The starting design was a nanobody that rested its CDR2 and CDR3 loops on a charged, largely loop-built patch of a flavodoxin-like domain-containing protein from Candidatus Woesearchaeota.

Target: MKTLVVFYSMTGMTKEIAVHISEKLDCDIEEIFDVKTRKGILGFIKSGFESVFRIMPKIKETGLNPENYGLIIIGTPVWAGNMASPVRTYLFQNNEKLDKVAFFCTMQGNDNKKIFLEMERVSESEPLACLALTDSEIKQEKHIKKVKEFIKKIKDSGKR

Starting nanobody: QVQLVESGGGSVQAGGSLRLSCAASGTLSDFKSVGWFRQAPGKEREGVAALSLKYGRTYYADSVKGRFTVSLDNAKNTVYLQMNSLKPEDTALYYCAASTVFMGKRIRASDFDYWGQGTQVTVSA

Predicted complex (target, then binder):
Amino acid sequence: MKTLVVFYSMTGMTKEIAVHISEKLDCDIEEIFDVKTRKGILGFIKSGFESVFRIMPKIKETGLNPENYGLIIIGTPVWAGNMASPVRTYLFQNNEKLDKVAFFCTMQGNDNKKIFLEMERVSESEPLACLALTDSEIKQEKHIKKVKEFIKKIKDSGKR
Amino acid sequence: QVQLVESGGGSVQAGGSLRLSCAASGTLSDFKSVGWFRQAPGKEREGVAALSLKYGRTYYADSVKGRFTVSLDNAKNTVYLQMNSLKPEDTALYYCAASTVFMGKRIRASDFDYWGQGTQVTVSA
Repeated sequence: MKTLVVFYSMTGMTKEIAVHISEKLDCDIEEIFDVKTRKGILGFIKSGFESVFRIMPKIKETGLNPENYGLIIIGTPVWAGNMASPVRTYLFQNNEKLDKVAFFCTMQGNDNKKIFLEMERVSESEPLACLALTDSEIKQEKHIKKVKEFIKKIKDSGKR
Repeated sequence: QVQLVESGGGSVQAGGSLRLSCAASGTLSDFKSVGWFRQAPGKEREGVAALSLKYGRTYYADSVKGRFTVSLDNAKNTVYLQMNSLKPEDTALYYCAASTVFMGKRIRASDFDYWGQGTQVTVSA
């Protein structure tokens, strides 16, 4: 089925996983970009605030229409226990256009499965699979096996 | 071995209501989705409504949103389609279908493996 990986990344960790998945699936990939800067200490505070309060900041117009894909894989870093606010904007703006979805996140600390429930709620879509990876797992290359398992679950769930 | 049998079709005037039933011979426990399709003469079969058995989430074609409701009675192993505010355009042969794979938001016939024989709904002006 025609697949798109869409992600937001600030430090490059989420991007690394998104690229890896897109290469394994040989599919399209698109990065979500902010309209306004998030640099510095004020940018850090703004980012945490927006995620805690479920703010949907303006994002740059995306070039790929999710309506043209049978599967959208959405990737986000975890900010203050939630999805990155630009990802919330993307999911909210496009929820009517999504068919089948899967989610992944990258995080520094403990797993919080509530992020995937919130992504499901905003996207109004039940995911085929979810993958949570810590920055430590990525740096230690432990993510390779987990990405394989994620892709297998997607294929088994969407088979036919 | 698994059979789906539709009932409740018939003729009704525009603005009326009908409830379709789909009884399964066997258990729905092996299925991930159940749904309703319809086909008017000379047209392609189209998805009408579907229900995710795992999460209970319902899906509807835009043409029937707010008028049709899909539901499941687990005790009777029966799927229902409540059709209200019927229009002549709703005239079609209605099929019940079941799937062992996870469906998305779009109700695609290709995602469904098991089909009933259909029940006719006719809506007169």

Numbering runs sequentially along each chain, without an antibody scheme. CDR2 faced the target's Glu124 and Glu126, while CDR3 reached from Asp99 and Lys100 to the C-terminal tail. All structures and binding outcomes here were computed, and none was tested experimentally.

## Design 1: Asp113→Tyr

The binder's Asp113, in CDR3, formed a salt bridge with the target's Arg160. The predicted effect of Asp113→Tyr was to reduce binding relative to the start. No reliable pose emerged, perhaps because a neutral ring could not replace the charge pairing.

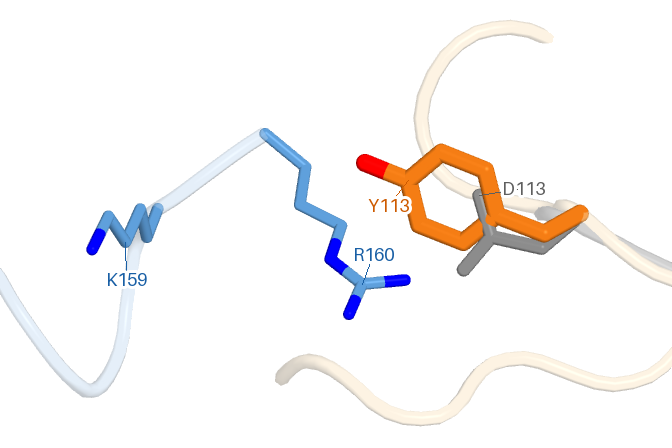
Asp113→Tyr overlaid on the earlier pose near Lys159 and Arg160, with the old side chain gray, the new one orange and target residues blue. In every panel, a dashed line is a polar contact in that particular model; some don't hold up in repeat predictions, and the text doesn't count them.

## Design 2: Tyr55→Phe/Arg106→Asp

The binder's Tyr55 lay against the target's Glu126, and Arg106 paired with Asp99. The variant was predicted to stick far worse than the running best. Its placement was uncertain. An aspartate facing Asp99 would invite repulsion, though neither substitution was tested alone.

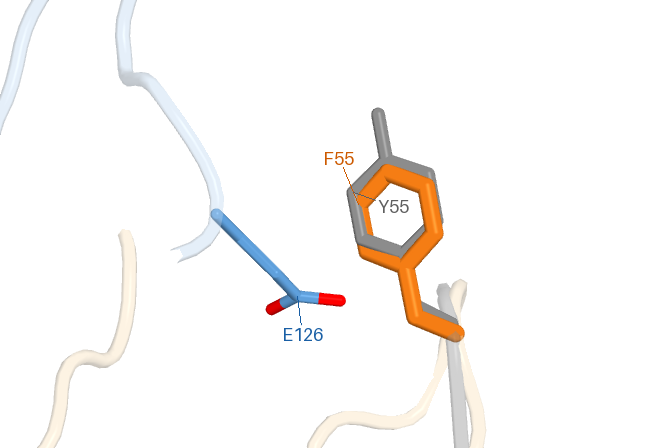
Tyr55→Phe overlaid on the earlier pose beside the target's Glu126.

## Design 3: Ser52→Asn/Tyr59→Phe/Phe102→Met/Arg106→Pro

Ser52 hydrogen-bonded to the target's Glu126, Tyr59 grazed it, Phe102 leaned on Glu126 and Leu128, and Arg106 held Asp99. The computed call was worse, with no dependable pose. Proline lacks both arginine's charge and a backbone NH, making it one suspect among several.

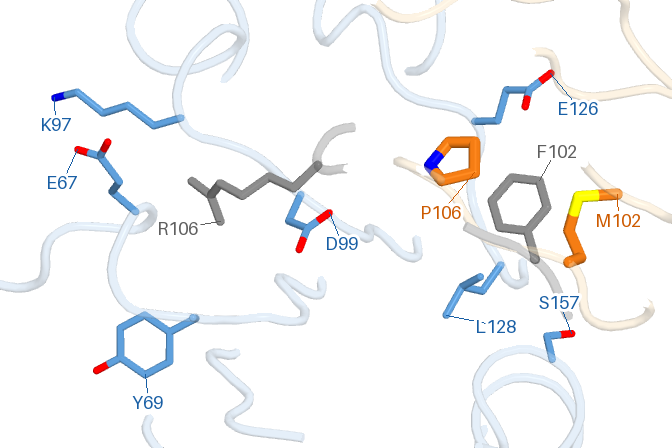
Phe102→Met and Arg106→Pro overlaid on the earlier pose near the target's Asp99, Glu126 and Leu128.

## Design 4: Tyr55→His/Phe102→Tyr/Gly104→Asp/Arg106→Leu

Tyr55 and Phe102 both met the target's Glu126, Gly104 skimmed Asp99 and Lys100, and Arg106 bridged to Asp99. This combination gave a far looser predicted binder that could not be placed reliably. Removing a positive charge and adding a negative one near Asp99 may have contributed.

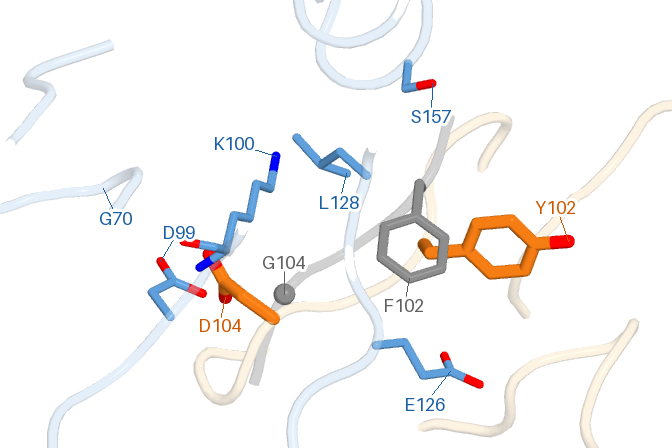
Phe102→Tyr and Gly104→Asp overlaid on the earlier pose near the target's Asp99, Lys100, Glu126 and Leu128.

## Design 5: Phe102→Thr

Besides touching the target's Glu126 and Leu128, Phe102 made a backbone hydrogen bond with Ser157. Threonine appeared to improve predicted binding and was carried forward. It kept the packing, and the binder's Lys105 gained a backbone-to-backbone bond with Asp99, although the Ser157 bond and hydrogen bonds from CDR2 disappeared. A compact side chain may have let CDR3 settle better.

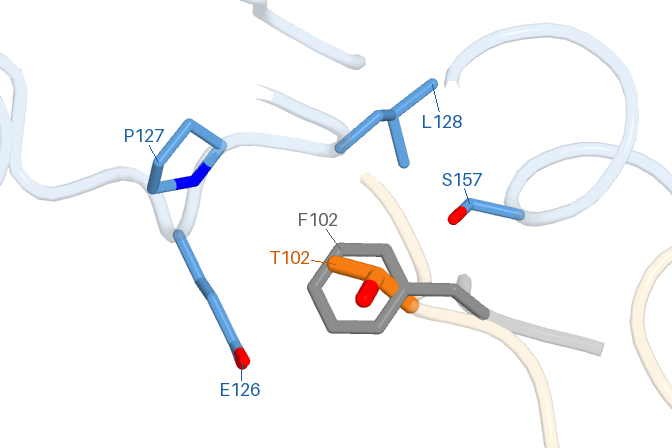
Phe102→Thr beside the target's Glu126, Pro127, Leu128 and Ser157.

## Design 6: Thr100→Tyr/Thr102→Tyr

Thr100 only brushed the target's Arg160, while Thr102 sat against Glu126 and Leu128. Together, the tyrosines reduced predicted binding. Tyr100 found no lasting partner and Tyr102 met the same residues as threonine, so the extra bulk apparently bought nothing.

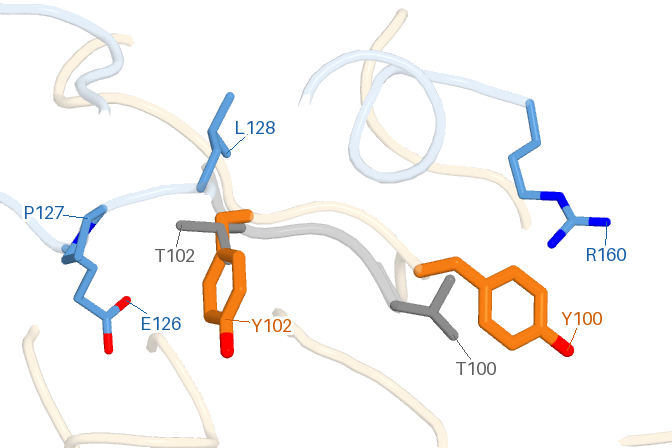
Thr102→Tyr and Thr100→Tyr near the target's Glu126, Leu128 and Arg160.

## Design 7: Arg106→His/Arg108→Lys

Both arginines formed salt bridges with the target's Asp99, and Arg106 also reached Glu67's backbone. The variant was expected to stick worse than the running best. Lys108 kept its bridge, but His106 lost both the bridge and the Glu67 bond. That shorter, mostly neutral side chain was the likelier cause, despite contacts gained elsewhere.

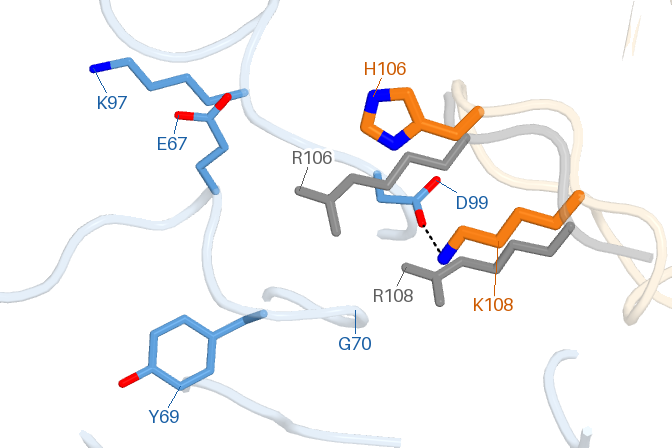
Arg106→His and Arg108→Lys near the target's Glu67 and Asp99.

## Design 8: Tyr55→Gly/Gly104→Val

In the running best, Tyr55 contacted the target's Glu120 and Glu126, and Gly104 lay just within reach of Asp99 and Lys100. The predicted verdict was far worse, with no trustworthy pose. Either stripping CDR2 of a side chain or stiffening CDR3 could have been responsible.

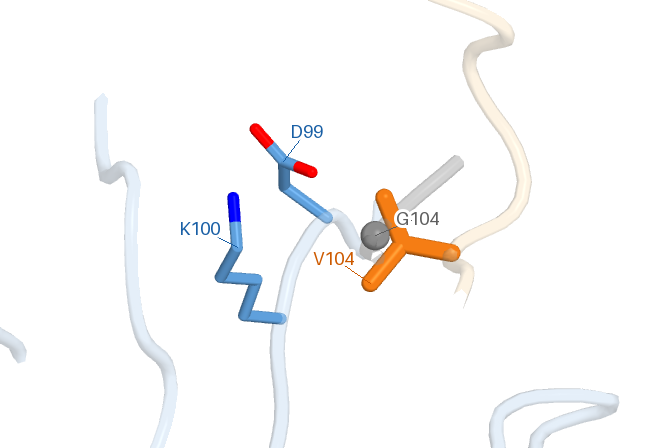
Gly104→Val near the target's Asp99 and Lys100.

## Design 9: Arg57→Ile/Ser99→Gln/Thr102→Ser/Asp113→Asn

The binder's Arg57 paired with the target's Glu124, Ser99 had no regular partner, Thr102 touched Glu126 and Leu128, and Asp113 grazed Arg160. The resulting binder was modelled as far looser. Without a credible pose, the loss could not be traced to any one substitution.

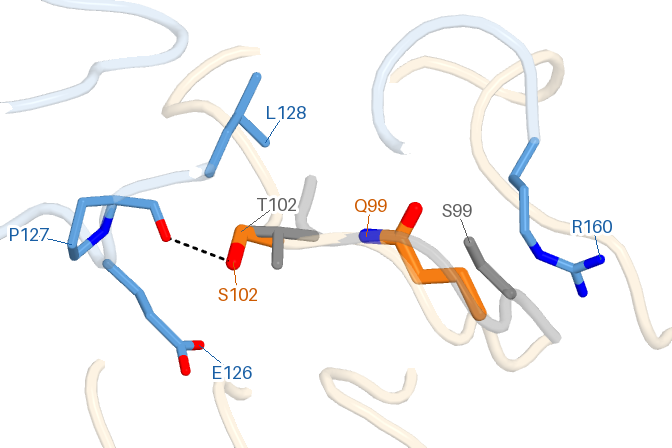
Thr102→Ser and Ser99→Gln near the target's Glu126, Leu128 and Arg160.

## Design 10: Tyr59→Arg/Val101→Tyr

Tyr59 made no persistent contact, and Val101 rested on the target's Ser157 and Arg160. The pair appeared to strengthen predicted binding and joined Thr102 in the running best. Arg59 hydrogen-bonded to Glu124's backbone, while Tyr101 spread over Ser157, Gly158 and Lys159. Positive charge near the glutamates and a broad ring on the tail may both have helped.

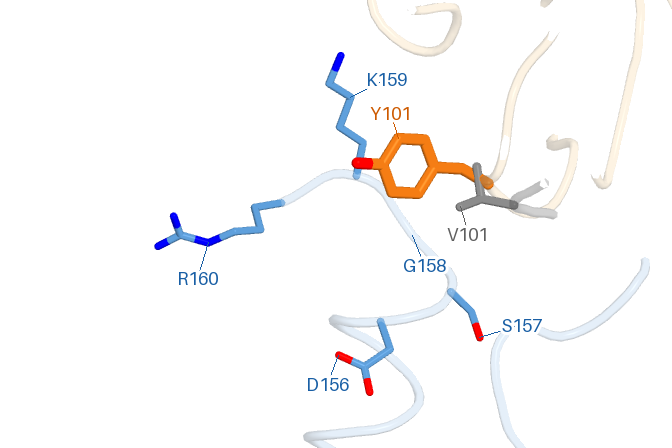
Val101→Tyr against the target's tail, from Asp156 to Arg160.

## Design 11: Met103→His

Met103, in CDR3, scarcely reached the target's Glu126. Histidine sharply reduced predicted binding. It only grazed Lys100 and Glu126, while the binder's Ser52 and Arg57 lost their links to Glu126 and Glu120. Such slight direct contact did not explain so large a drop.

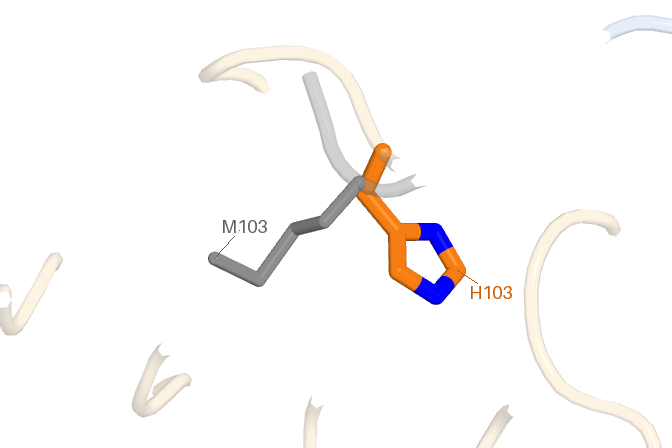
Met103→His, with no target residue close enough to draw.

## Design 12: Lys105→Arg

Lys105 hydrogen-bonded to the target's Ser125 and to the backbones of Asn95, Asp99 and Ser123. The binder bearing arginine was predicted to stick far worse. The pose shifted: Arg105 paired with Glu67 instead, and CDR2 lost contacts with Glu120 and Glu126. In this setting, the larger head group seemingly could not take over lysine's place.

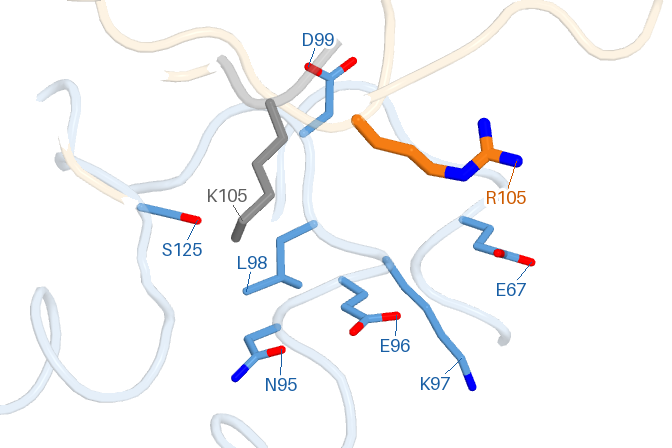
Lys105→Arg among the target's Glu67, Lys97, Leu98 and Asp99.

## Design 13: Arg57→Leu

Arg57, in CDR2, bridged to the target's Glu120 and lay along Glu124. The computed call was essentially no difference, and the running best stayed. Leu57 settled against Ser125, suggesting that packing could stand in for this salt bridge.

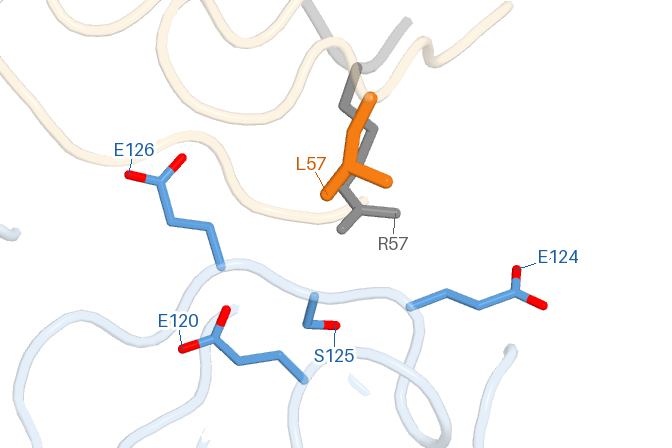
Arg57→Leu near the target's Glu120, Glu124, Ser125 and Glu126.

## Design 14: Lys32→Leu/Tyr55→Lys/Lys105→Trp/Asp111→Trp

Lys32, in CDR1, brushed the target's Ser157, Tyr55 touched Glu126, Lys105 held its hydrogen-bond network, and Asp111 paired with Lys100. This set produced a far looser predicted binder with no settled pose. Bulky tryptophans in place of charged, well-partnered residues were a plausible cause.

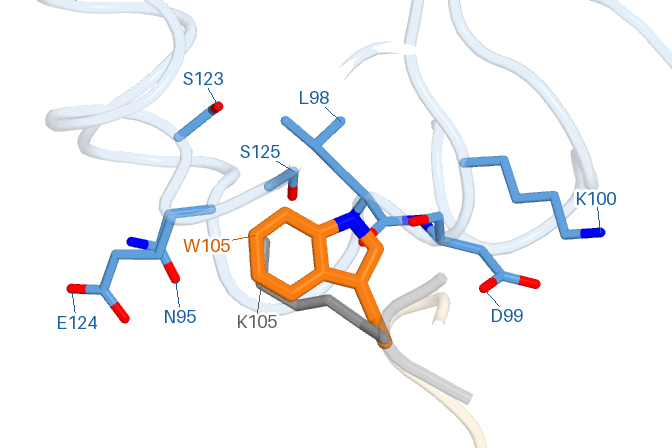
Lys105→Trp overlaid on the earlier pose near the target's Asn95, Asp99, Ser123 and Ser125.

## Design 15: Tyr101→Arg

Tyr101 covered the target's Ser157, Gly158 and Lys159. Arginine appeared to impair predicted binding. It kept only glancing contact with Gly158 and Lys159, and CDR2's contacts rearranged. A flexible cation probably suited this basic tail less well than a flat ring.

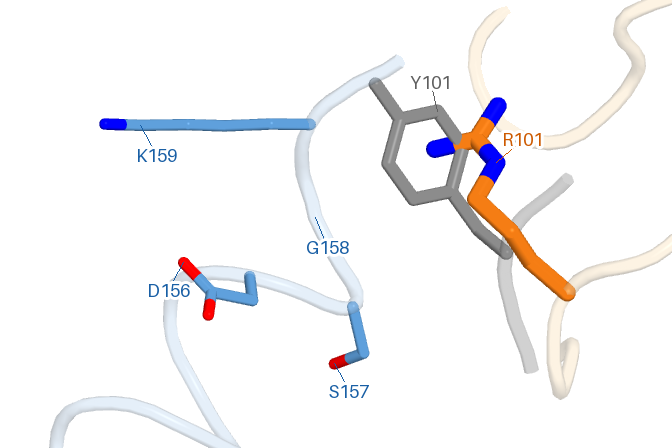
Tyr101→Arg beside the target's Asp156, Ser157, Gly158 and Lys159.

## Design 16: Lys54→Arg/Tyr55→Leu/Arg57→Leu/Lys105→Arg

Lys54 had no stable partner, Tyr55 touched the target's Glu126, Arg57 paired with Glu120, and Lys105 linked the stretches around Asp99 and Ser125. The combined effect was to improve predicted binding, and all four were kept.

Arg54 bridged to Glu120 and Glu126, Leu55 met Glu126, and Leu57 lay on Glu124 and Ser125. Arg105 now retained lysine's hydrogen bonds and added the backbones of Leu98 and Glu124. Since it had fared badly alone, the remodelled CDR2 probably helped accommodate it.

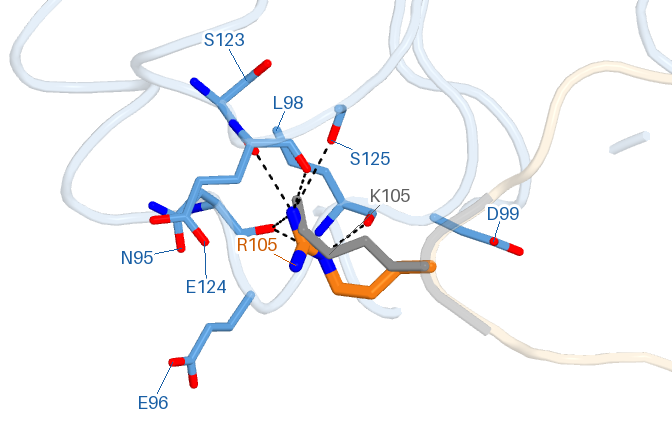
Lys105→Arg among the target's Asn95, Leu98, Asp99 and Ser123 to Ser125.

## Design 17: Arg105→Ser

Arg105 bonded to the target's Ser125 and the surrounding backbone, and packed against Glu96, Leu98 and Asp99. The serine variant was expected to stick far worse, and its pose was unresolved. Serine was presumably too short to span that network.

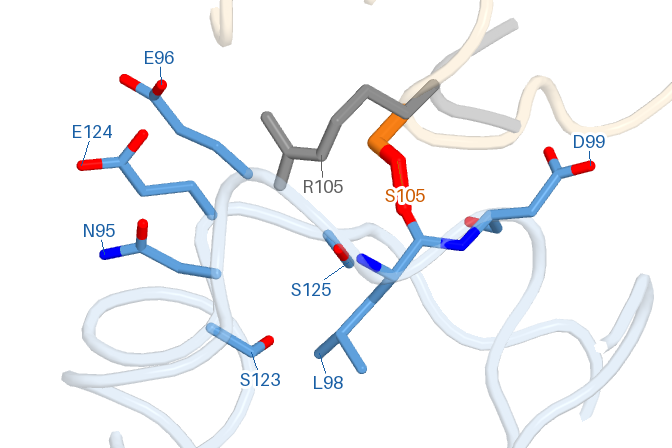
Arg105→Ser near the target's Asn95, Leu98, Asp99 and Ser123 to Ser125.

## What the target wants

The overall best was design 16, Lys54→Arg/Tyr55→Leu/Arg57→Leu/Tyr59→Arg/Val101→Tyr/Phe102→Thr/Lys105→Arg, predicted to bind far better than the start through a confidently modelled interface.

Final nanobody: QVQLVESGGGSVQAGGSLRLSCAASGTLSDFKSVGWFRQAPGKEREGVAALSLRLGLTRYADSVKGRFTVSLDNAKNTVYLQMNSLKPEDTALYYCAASTYTMGRRIRASDFDYWGQGTQVTVSA

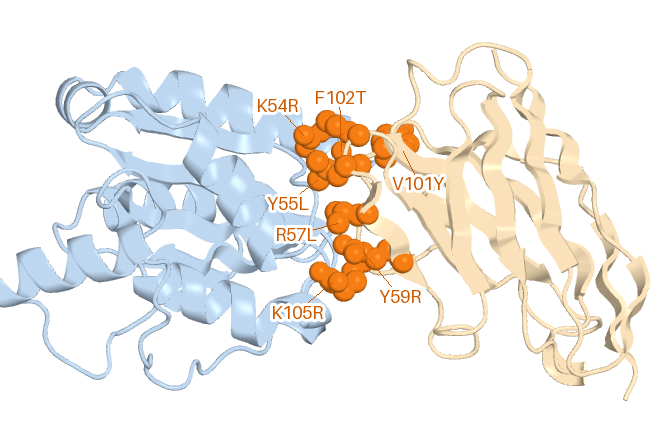
The final complex, with the target pale blue, the binder pale orange and side chains that differ from the start as orange spheres.

The predictions favor a long, positive side chain at binder position 105, bonding to backbone around the target's Asn95 and Ser123. Lysine served in the original CDR2 setting, and arginine only alongside the CDR2 substitutions. They also favor Arg106 and a positive residue at 108 facing Asp99, with Asp111 and Asp113 meeting the target's Lys100 and basic tail.

Elsewhere in CDR3, the modelled preference is for compact threonine at 102 and tyrosine at 101. In CDR2, the best design set Arg54 and Arg59 toward the target's glutamates and packed leucines at 55 and 57, though their separate benefits were not established.

The predictions argue against serine at 105, histidine at 103, arginine at 101 and tyrosine at 113. Every design that replaced Arg106 or Gly104 also fared worse, but always with other substitutions present.